Side-chain replacements in a nanobody against a response regulatory domain

The site posed a mixed chemical problem: a binder had to cover bulky aromatic side chains while satisfying the polar groups and exposed backbone between them. The target was a response regulatory domain-containing protein from unclassified Candidatus Omnitrophota, and the binder was a 119-residue nanobody. All structures and outcomes described here were predicted computationally, and none was checked by experiment.

Target sequence: MAKILLVDDDVEFGIAFSKILKSEGHKPAVALNTAEGLKTLGKEKFDIIFADLSMPGENGLVLLEKSKKGFPDIPVVMITAFGDWDVYAKAIEKGAVKFVNKPVKKEEIVQIIKDVLAP

Starting nanobody: EVQLQESGGGLVQAGGSLRLSCAASGRTISNLDMGWFRQAPGKEREFVAEIRPGGGSTYYADSVKGRFTISRDNAKNTVYLQMNSLKPEDTAVYYCAAADISEPVPPYWGQGTQVTVSS

The two are predicted to dock like this:
């Protein structure tokens, strides 16, 4: 069981993602933007962050940077949309550990969590 | 390492068609995200089309939907972009790109091929 933060402005995706995580025995929390995500990180302990790369306002790179500065031990998985390839390279430089393309499949989420939490 | 070589660019009249090819070497492309991007003079590089591994789901920029088709031939280690109903605003250098999203490595980019659409 892992405590998992999703930062994504898509409410419907957050609901679907949470259902998958609960069905696999994990505890999801959802934040709709970078500011909300950082506030939640200050209140609770998390094992993994999943962050949407292409959020409006402060995008996923800003979340990645700030979470790595304030919570360096928490791995960050970036969720990408099609066409985000220039931003993808920047996320690698900033310390993202894994990437998953939208639309996200249950088996992909399960495998990523396993890979990221493996010693 | 993946090396990508585009071909099939050239001069074409508006309303015409071109087919771009991207030959890959150094690695098979069957498990890679493959894409086409373009850059017009004085503009940022923009997404055109993407084809995913596995089922081969395809994604397009709104400006090319219905006119362009991305495809792949894994046996020939080659990706194609069929461009129909070409417009002068399609004039750009077209780049083939490959991404292995399962690894935290930057995308590979081809050298580009010029497409010029005259009115």

Residues were numbered sequentially along each chain, without an antibody numbering scheme. The target presented W85, D86 and Y88 on a helix, F99 and N101 on a strand, and F82, G83 and K102 in loops. The nanobody met them with all three CDR loops and framework residues F37, R45 and F47. Each step replaced several nanobody residues in the running best, initially the starting design.

In step 1, R52K and Y59L gave a far poorer predicted binder than the starting design. In CDR2, R52 had lain against target N101 and hydrogen-bonded to the backbone of target K102, while Y59 had covered target F82. The variant had no reliable modelled pose, so its contacts were unknown. Lysine kept the charge but lacked arginine's broad hydrogen-bonding group, and leucine lacked a ring; either loss could have mattered.

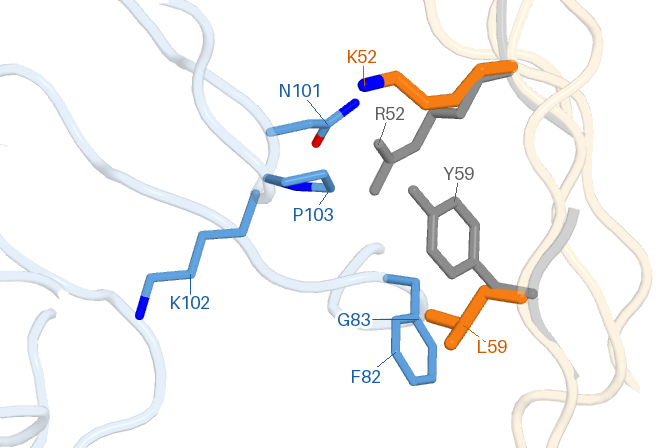
R52K and Y59L laid onto the earlier pose near target F82, N101 and K102, with old side chains gray, new ones orange and target residues blue. These views use one predicted model apiece and draw its polar contacts as dashes; the text follows the consensus of the predictions, so the two can differ.

Step 2 combined Y59L with I101Y and was predicted to bind worse. I101, in CDR3, had rested on target Y88, F99, V100 and N101. The variant could not be placed with confidence, leaving it unclear whether the cost came from removing the ring beside target F82 or adding one in CDR3.

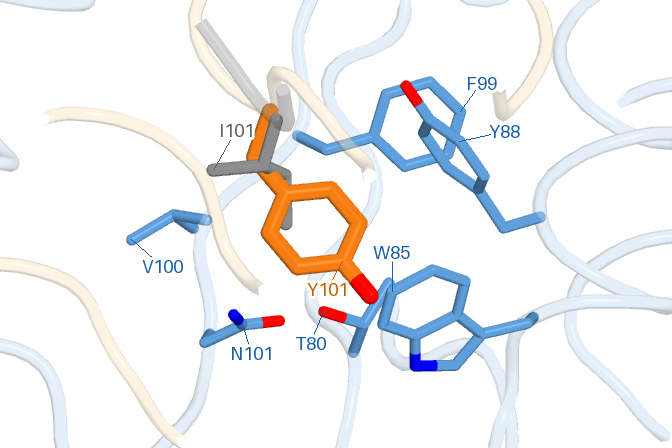
I101Y beside target Y88, F99, V100 and N101.

D33Y and S102D, in step 3, were predicted to diminish binding. D33 in CDR1 had touched target W85 and hydrogen-bonded to target N101, and S102 in CDR3 had made a backbone hydrogen bond with target K98. The pair moved a negative charge between loops, but the resulting pose was too uncertain to explain the loss.

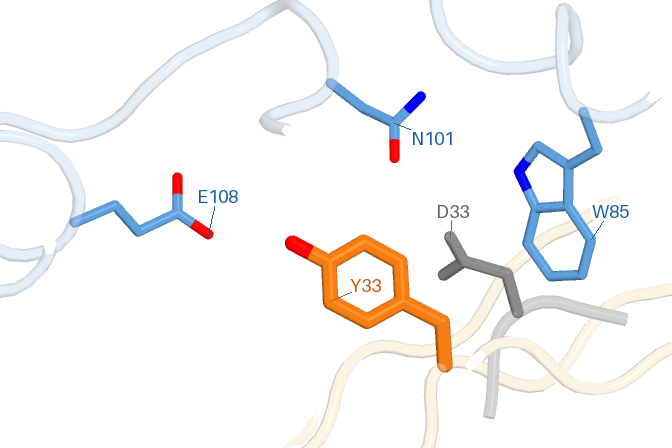
D33Y near target W85 and N101.

Step 4 introduced A99L and I101M, and the design was predicted to bind more tightly. In CDR3, A99 had reached only target W85, whereas leucine reached both W85 and Y88, plausibly filling nonpolar space between the rings. Methionine kept the same four target neighbours as isoleucine. The added contact pointed toward L99, although neither replacement was tested alone. Both were carried forward in the new running best.

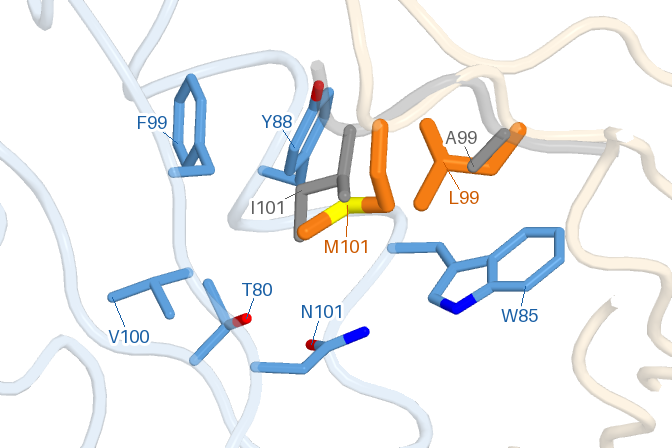
A99L and I101M against target W85, Y88, F99 and N101.

With L99S and D100G in step 5, the nanobody became a much poorer predicted binder, and no dependable pose emerged. L99 had spanned target W85 and Y88, while D100 had only grazed Y88. A small polar serine would probably leave those rings less covered, and glycine may have loosened CDR3.

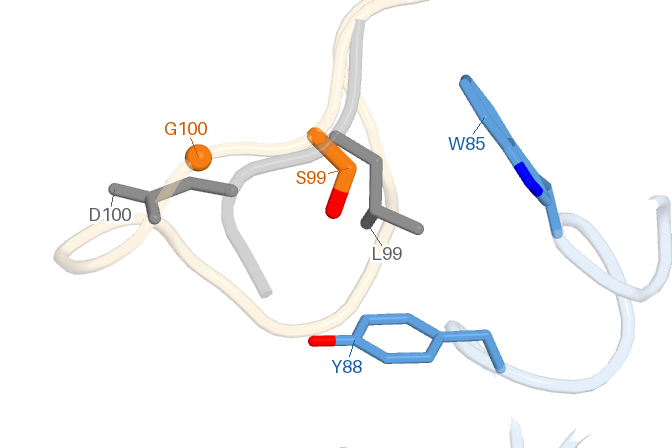
L99S and D100G laid onto the earlier pose beside target W85 and Y88.

Step 6 made E50N, R52T and M101V, which were predicted to diminish binding sharply. E50 in CDR2 had contacted target F82 and W85 and hydrogen-bonded to both W85 and the G83 backbone. No trustworthy pose was obtained. All three new side chains were shorter, and may have fallen short of these partners, the target K102 backbone and the patch around target F99.

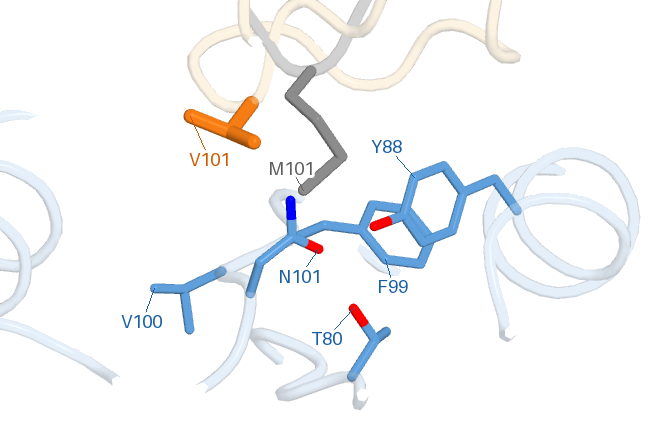
M101V near target Y88, F99, V100 and N101.

The step 7 variant, with D33H, L99Y and E103W, was predicted to bind far more weakly. D33 and L99 had both bordered target W85, and E103 in CDR3 had made a backbone hydrogen bond with target Y88. Three added rings may have crowded this region, though the placement was too doubtful to show it.

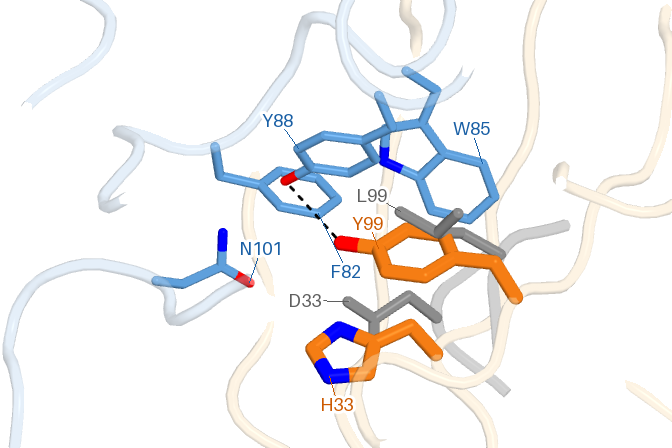
D33H and L99Y around target W85, Y88 and N101.

Step 8 paired L99Y with P106Y and was also predicted to bind much worse, again without a credible pose. P106 in CDR3 had only brushed target A89 and I92, but may have helped shape the loop. The recurrence of L99Y suggested that tyrosine was too large for leucine's place between target W85 and Y88.

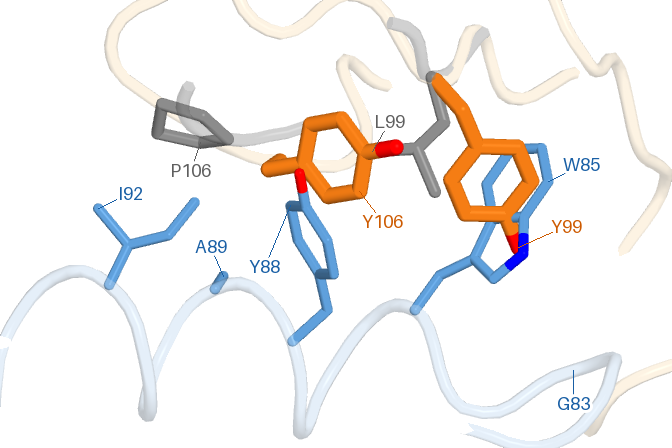
L99Y and P106Y laid onto the earlier pose near target W85, Y88, A89 and I92.

In step 9, M101I, P104G and V105T left predicted binding about the same. Compared with methionine, isoleucine gained target T80 and lost V100, keeping Y88, F99 and N101. G104 remained marginal to the interface, as the proline had been, and T105 made a backbone hydrogen bond with target Y88, which valine had scarcely touched. This stretch of CDR3 appeared tolerant, and the running best was retained.

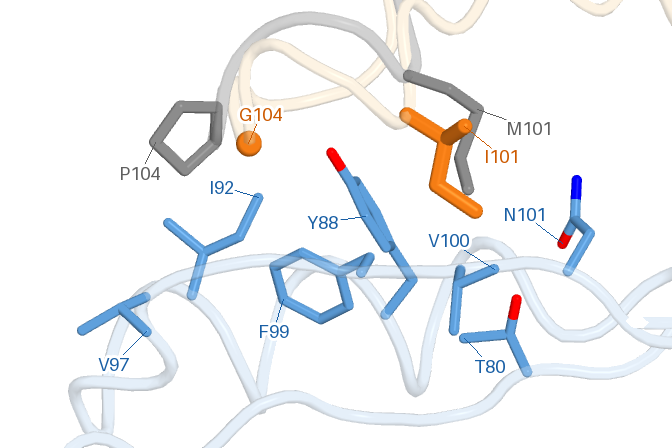
M101I and P104G near target T80, Y88, I92 and F99.

Step 10 brought E50V, S102T and V105L, producing a far poorer predicted binder whose position was unresolved. Nanobody S102 and V105 had been peripheral, lightly touching target K98 and target Y88 and I92, respectively. The likelier cause was E50V, since valine's side chain could not accept the hydrogen bonds from target G83 and W85.

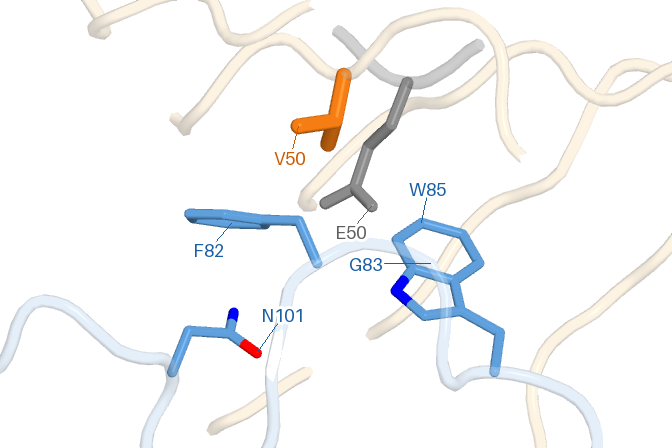
E50V beside target F82, G83 and W85.

D33T, G35I and M101L were predicted to diminish binding greatly in step 11, and no firm pose was found. D33 had rested on target W85, and G35 in CDR1 had sat just within its reach. Isoleucine may have taken space that the tryptophan needed, but effects from threonine, or from leucine in the patch around target F99, could not be excluded.

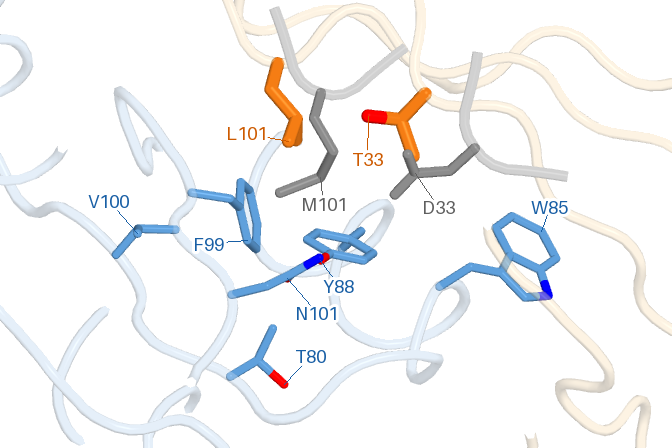
D33T and M101L near target W85, Y88, F99 and N101.

Step 12 combined D33Y, M101F and P104A and yielded a better predicted binder. Y33 kept the contact with target W85, and F101 kept target Y88, F99, V100 and N101, so both now offered rings to aromatic neighbours. A104 settled against target F99, where proline had only skimmed nearby residues, and nanobody R52 gained a hydrogen bond to target N101. The loss in step 3 therefore seemed to reflect S102D or the different background rather than Y33 itself. All three replacements entered the running best, with their separate contributions unknown.

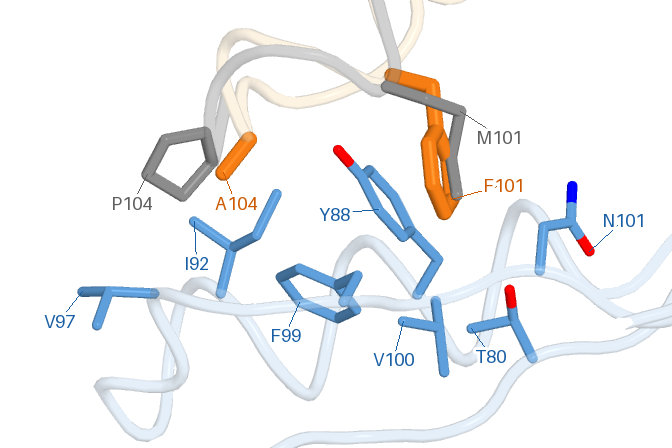
M101F and P104A against target Y88, V97, F99 and N101.

R52S, Y59F and P107K, in step 13, were predicted to make the nanobody bind much more weakly. R52 had hydrogen-bonded to target N101 and the K102 backbone, Y59 had covered target F82 and P103, and P107 in CDR3 had lain on target W85. The pose was uncertain. Phenylalanine preserved the ring, so the short serine or the charged lysine beside W85 seemed more likely to be responsible.

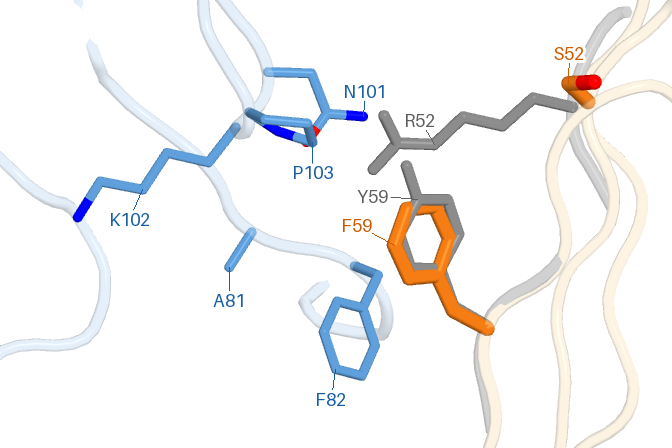
R52S and Y59F laid onto the earlier pose near target F82, N101, K102 and P103.

Step 14 made Y59M, L99W and A104V and gave a much poorer predicted binder that could not be reliably positioned. Methionine removed the ring from target F82 and P103, and valine added bulk where alanine had met target F99. Tryptophan, like tyrosine earlier, may have overfilled the space between target W85 and Y88.

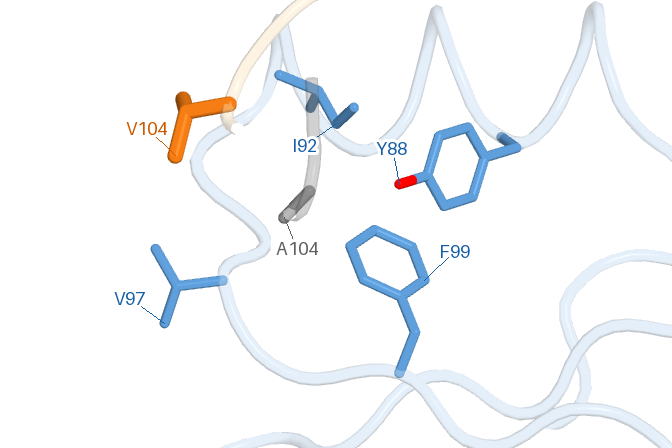
A104V laid onto the earlier pose near target Y88, I92, V97 and F99.

The step 15 design, carrying R52Q and P107F, was predicted to bind far worse and lacked a convincing pose. Glutamine had neither the charge nor the reach of the arginine that had engaged target N101 and K102. Phenylalanine was nonpolar, but replacing the compact proline on target W85 may have crowded that ring or reshaped CDR3.

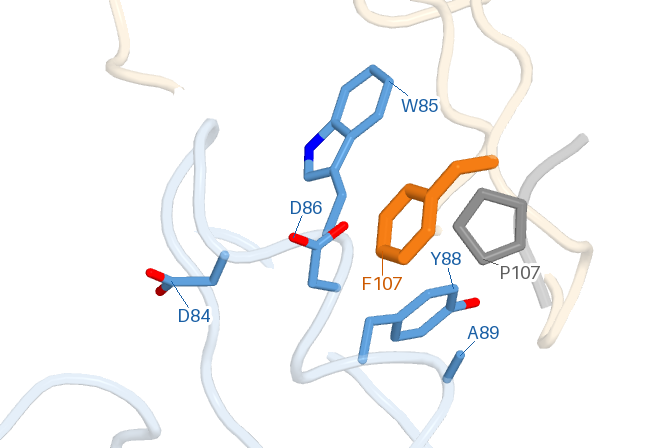
P107F near target W85, D86, Y88 and A89.

In step 16, Y33F and F101Y were predicted to boost binding. F33 contacted target N101 as well as W85. Y101 kept target Y88, F99 and N101, exchanged V100 for T80, and added a hydrogen bond to N101. Nanobody V105 gained a backbone hydrogen bond with target Y88, while R52 lost its bond to target N101 and A104 lost its contact with target F99. The pair effectively moved a hydroxyl between rings, perhaps to a better polar setting, and both replacements were kept. Y101 was thus acceptable here, pointing to Y59L or the background as the problem in step 2.

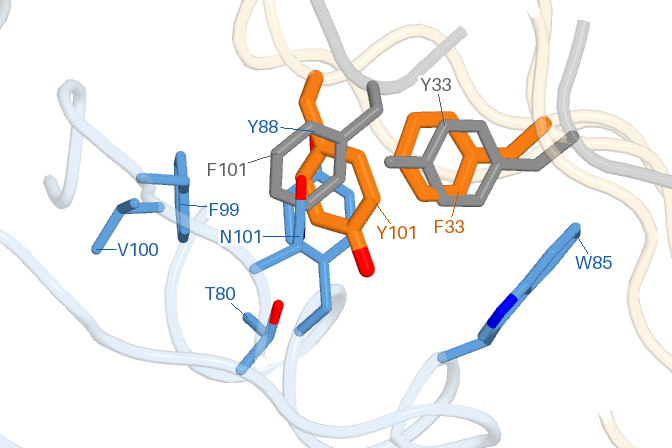
Y33F and F101Y against target T80, W85, Y88, F99 and N101.

This design was the overall best, differing from the start by D33F, A99L, I101Y and P104A. It was predicted to bind far better than the starting nanobody, although confidence in its modelled interface was only moderate.

Final nanobody: EVQLQESGGGLVQAGGSLRLSCAASGRTISNLFMGWFRQAPGKEREFVAEIRPGGGSTYYADSVKGRFTISRDNAKNTVYLQMNSLKPEDTAVYYCAALDYSEAVPPYWGQGTQVTVSS

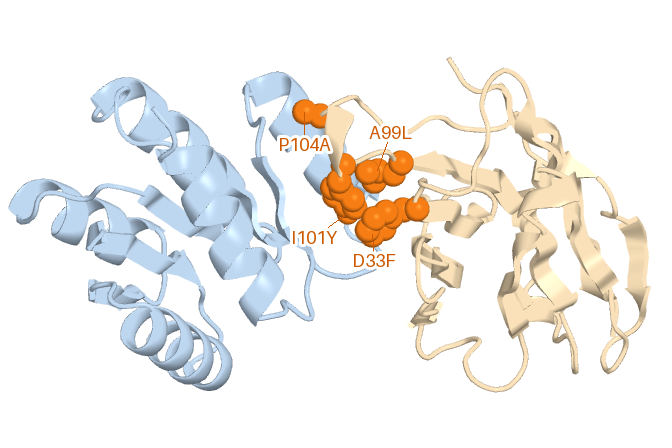
The final complex, with the target pale blue, the nanobody pale orange and side chains that differ from the start shown as orange spheres.

Overall, the predictions favored close nonpolar coverage of target W85 and Y88: a phenyl ring at nanobody position 33, leucine at 99 and proline at 107, supported by F37 and A97. At nanobody position 101 they favored an aromatic side chain against target Y88 and F99, with tyrosine also hydrogen-bonding to target N101. Small residues were accommodated at nanobody position 104. The best design retained F47 and Y59 on target F82, along with three polar anchors: E50 to target G83 and W85, R52 to the target K102 backbone, and R45 in a salt bridge with target D86. The predictions argued against replacing nanobody E50, R52, Y59 or P107, adding bulk at G35, or putting serine or a large ring at 99. Because those replacements always came with others, these cautions remained inferences.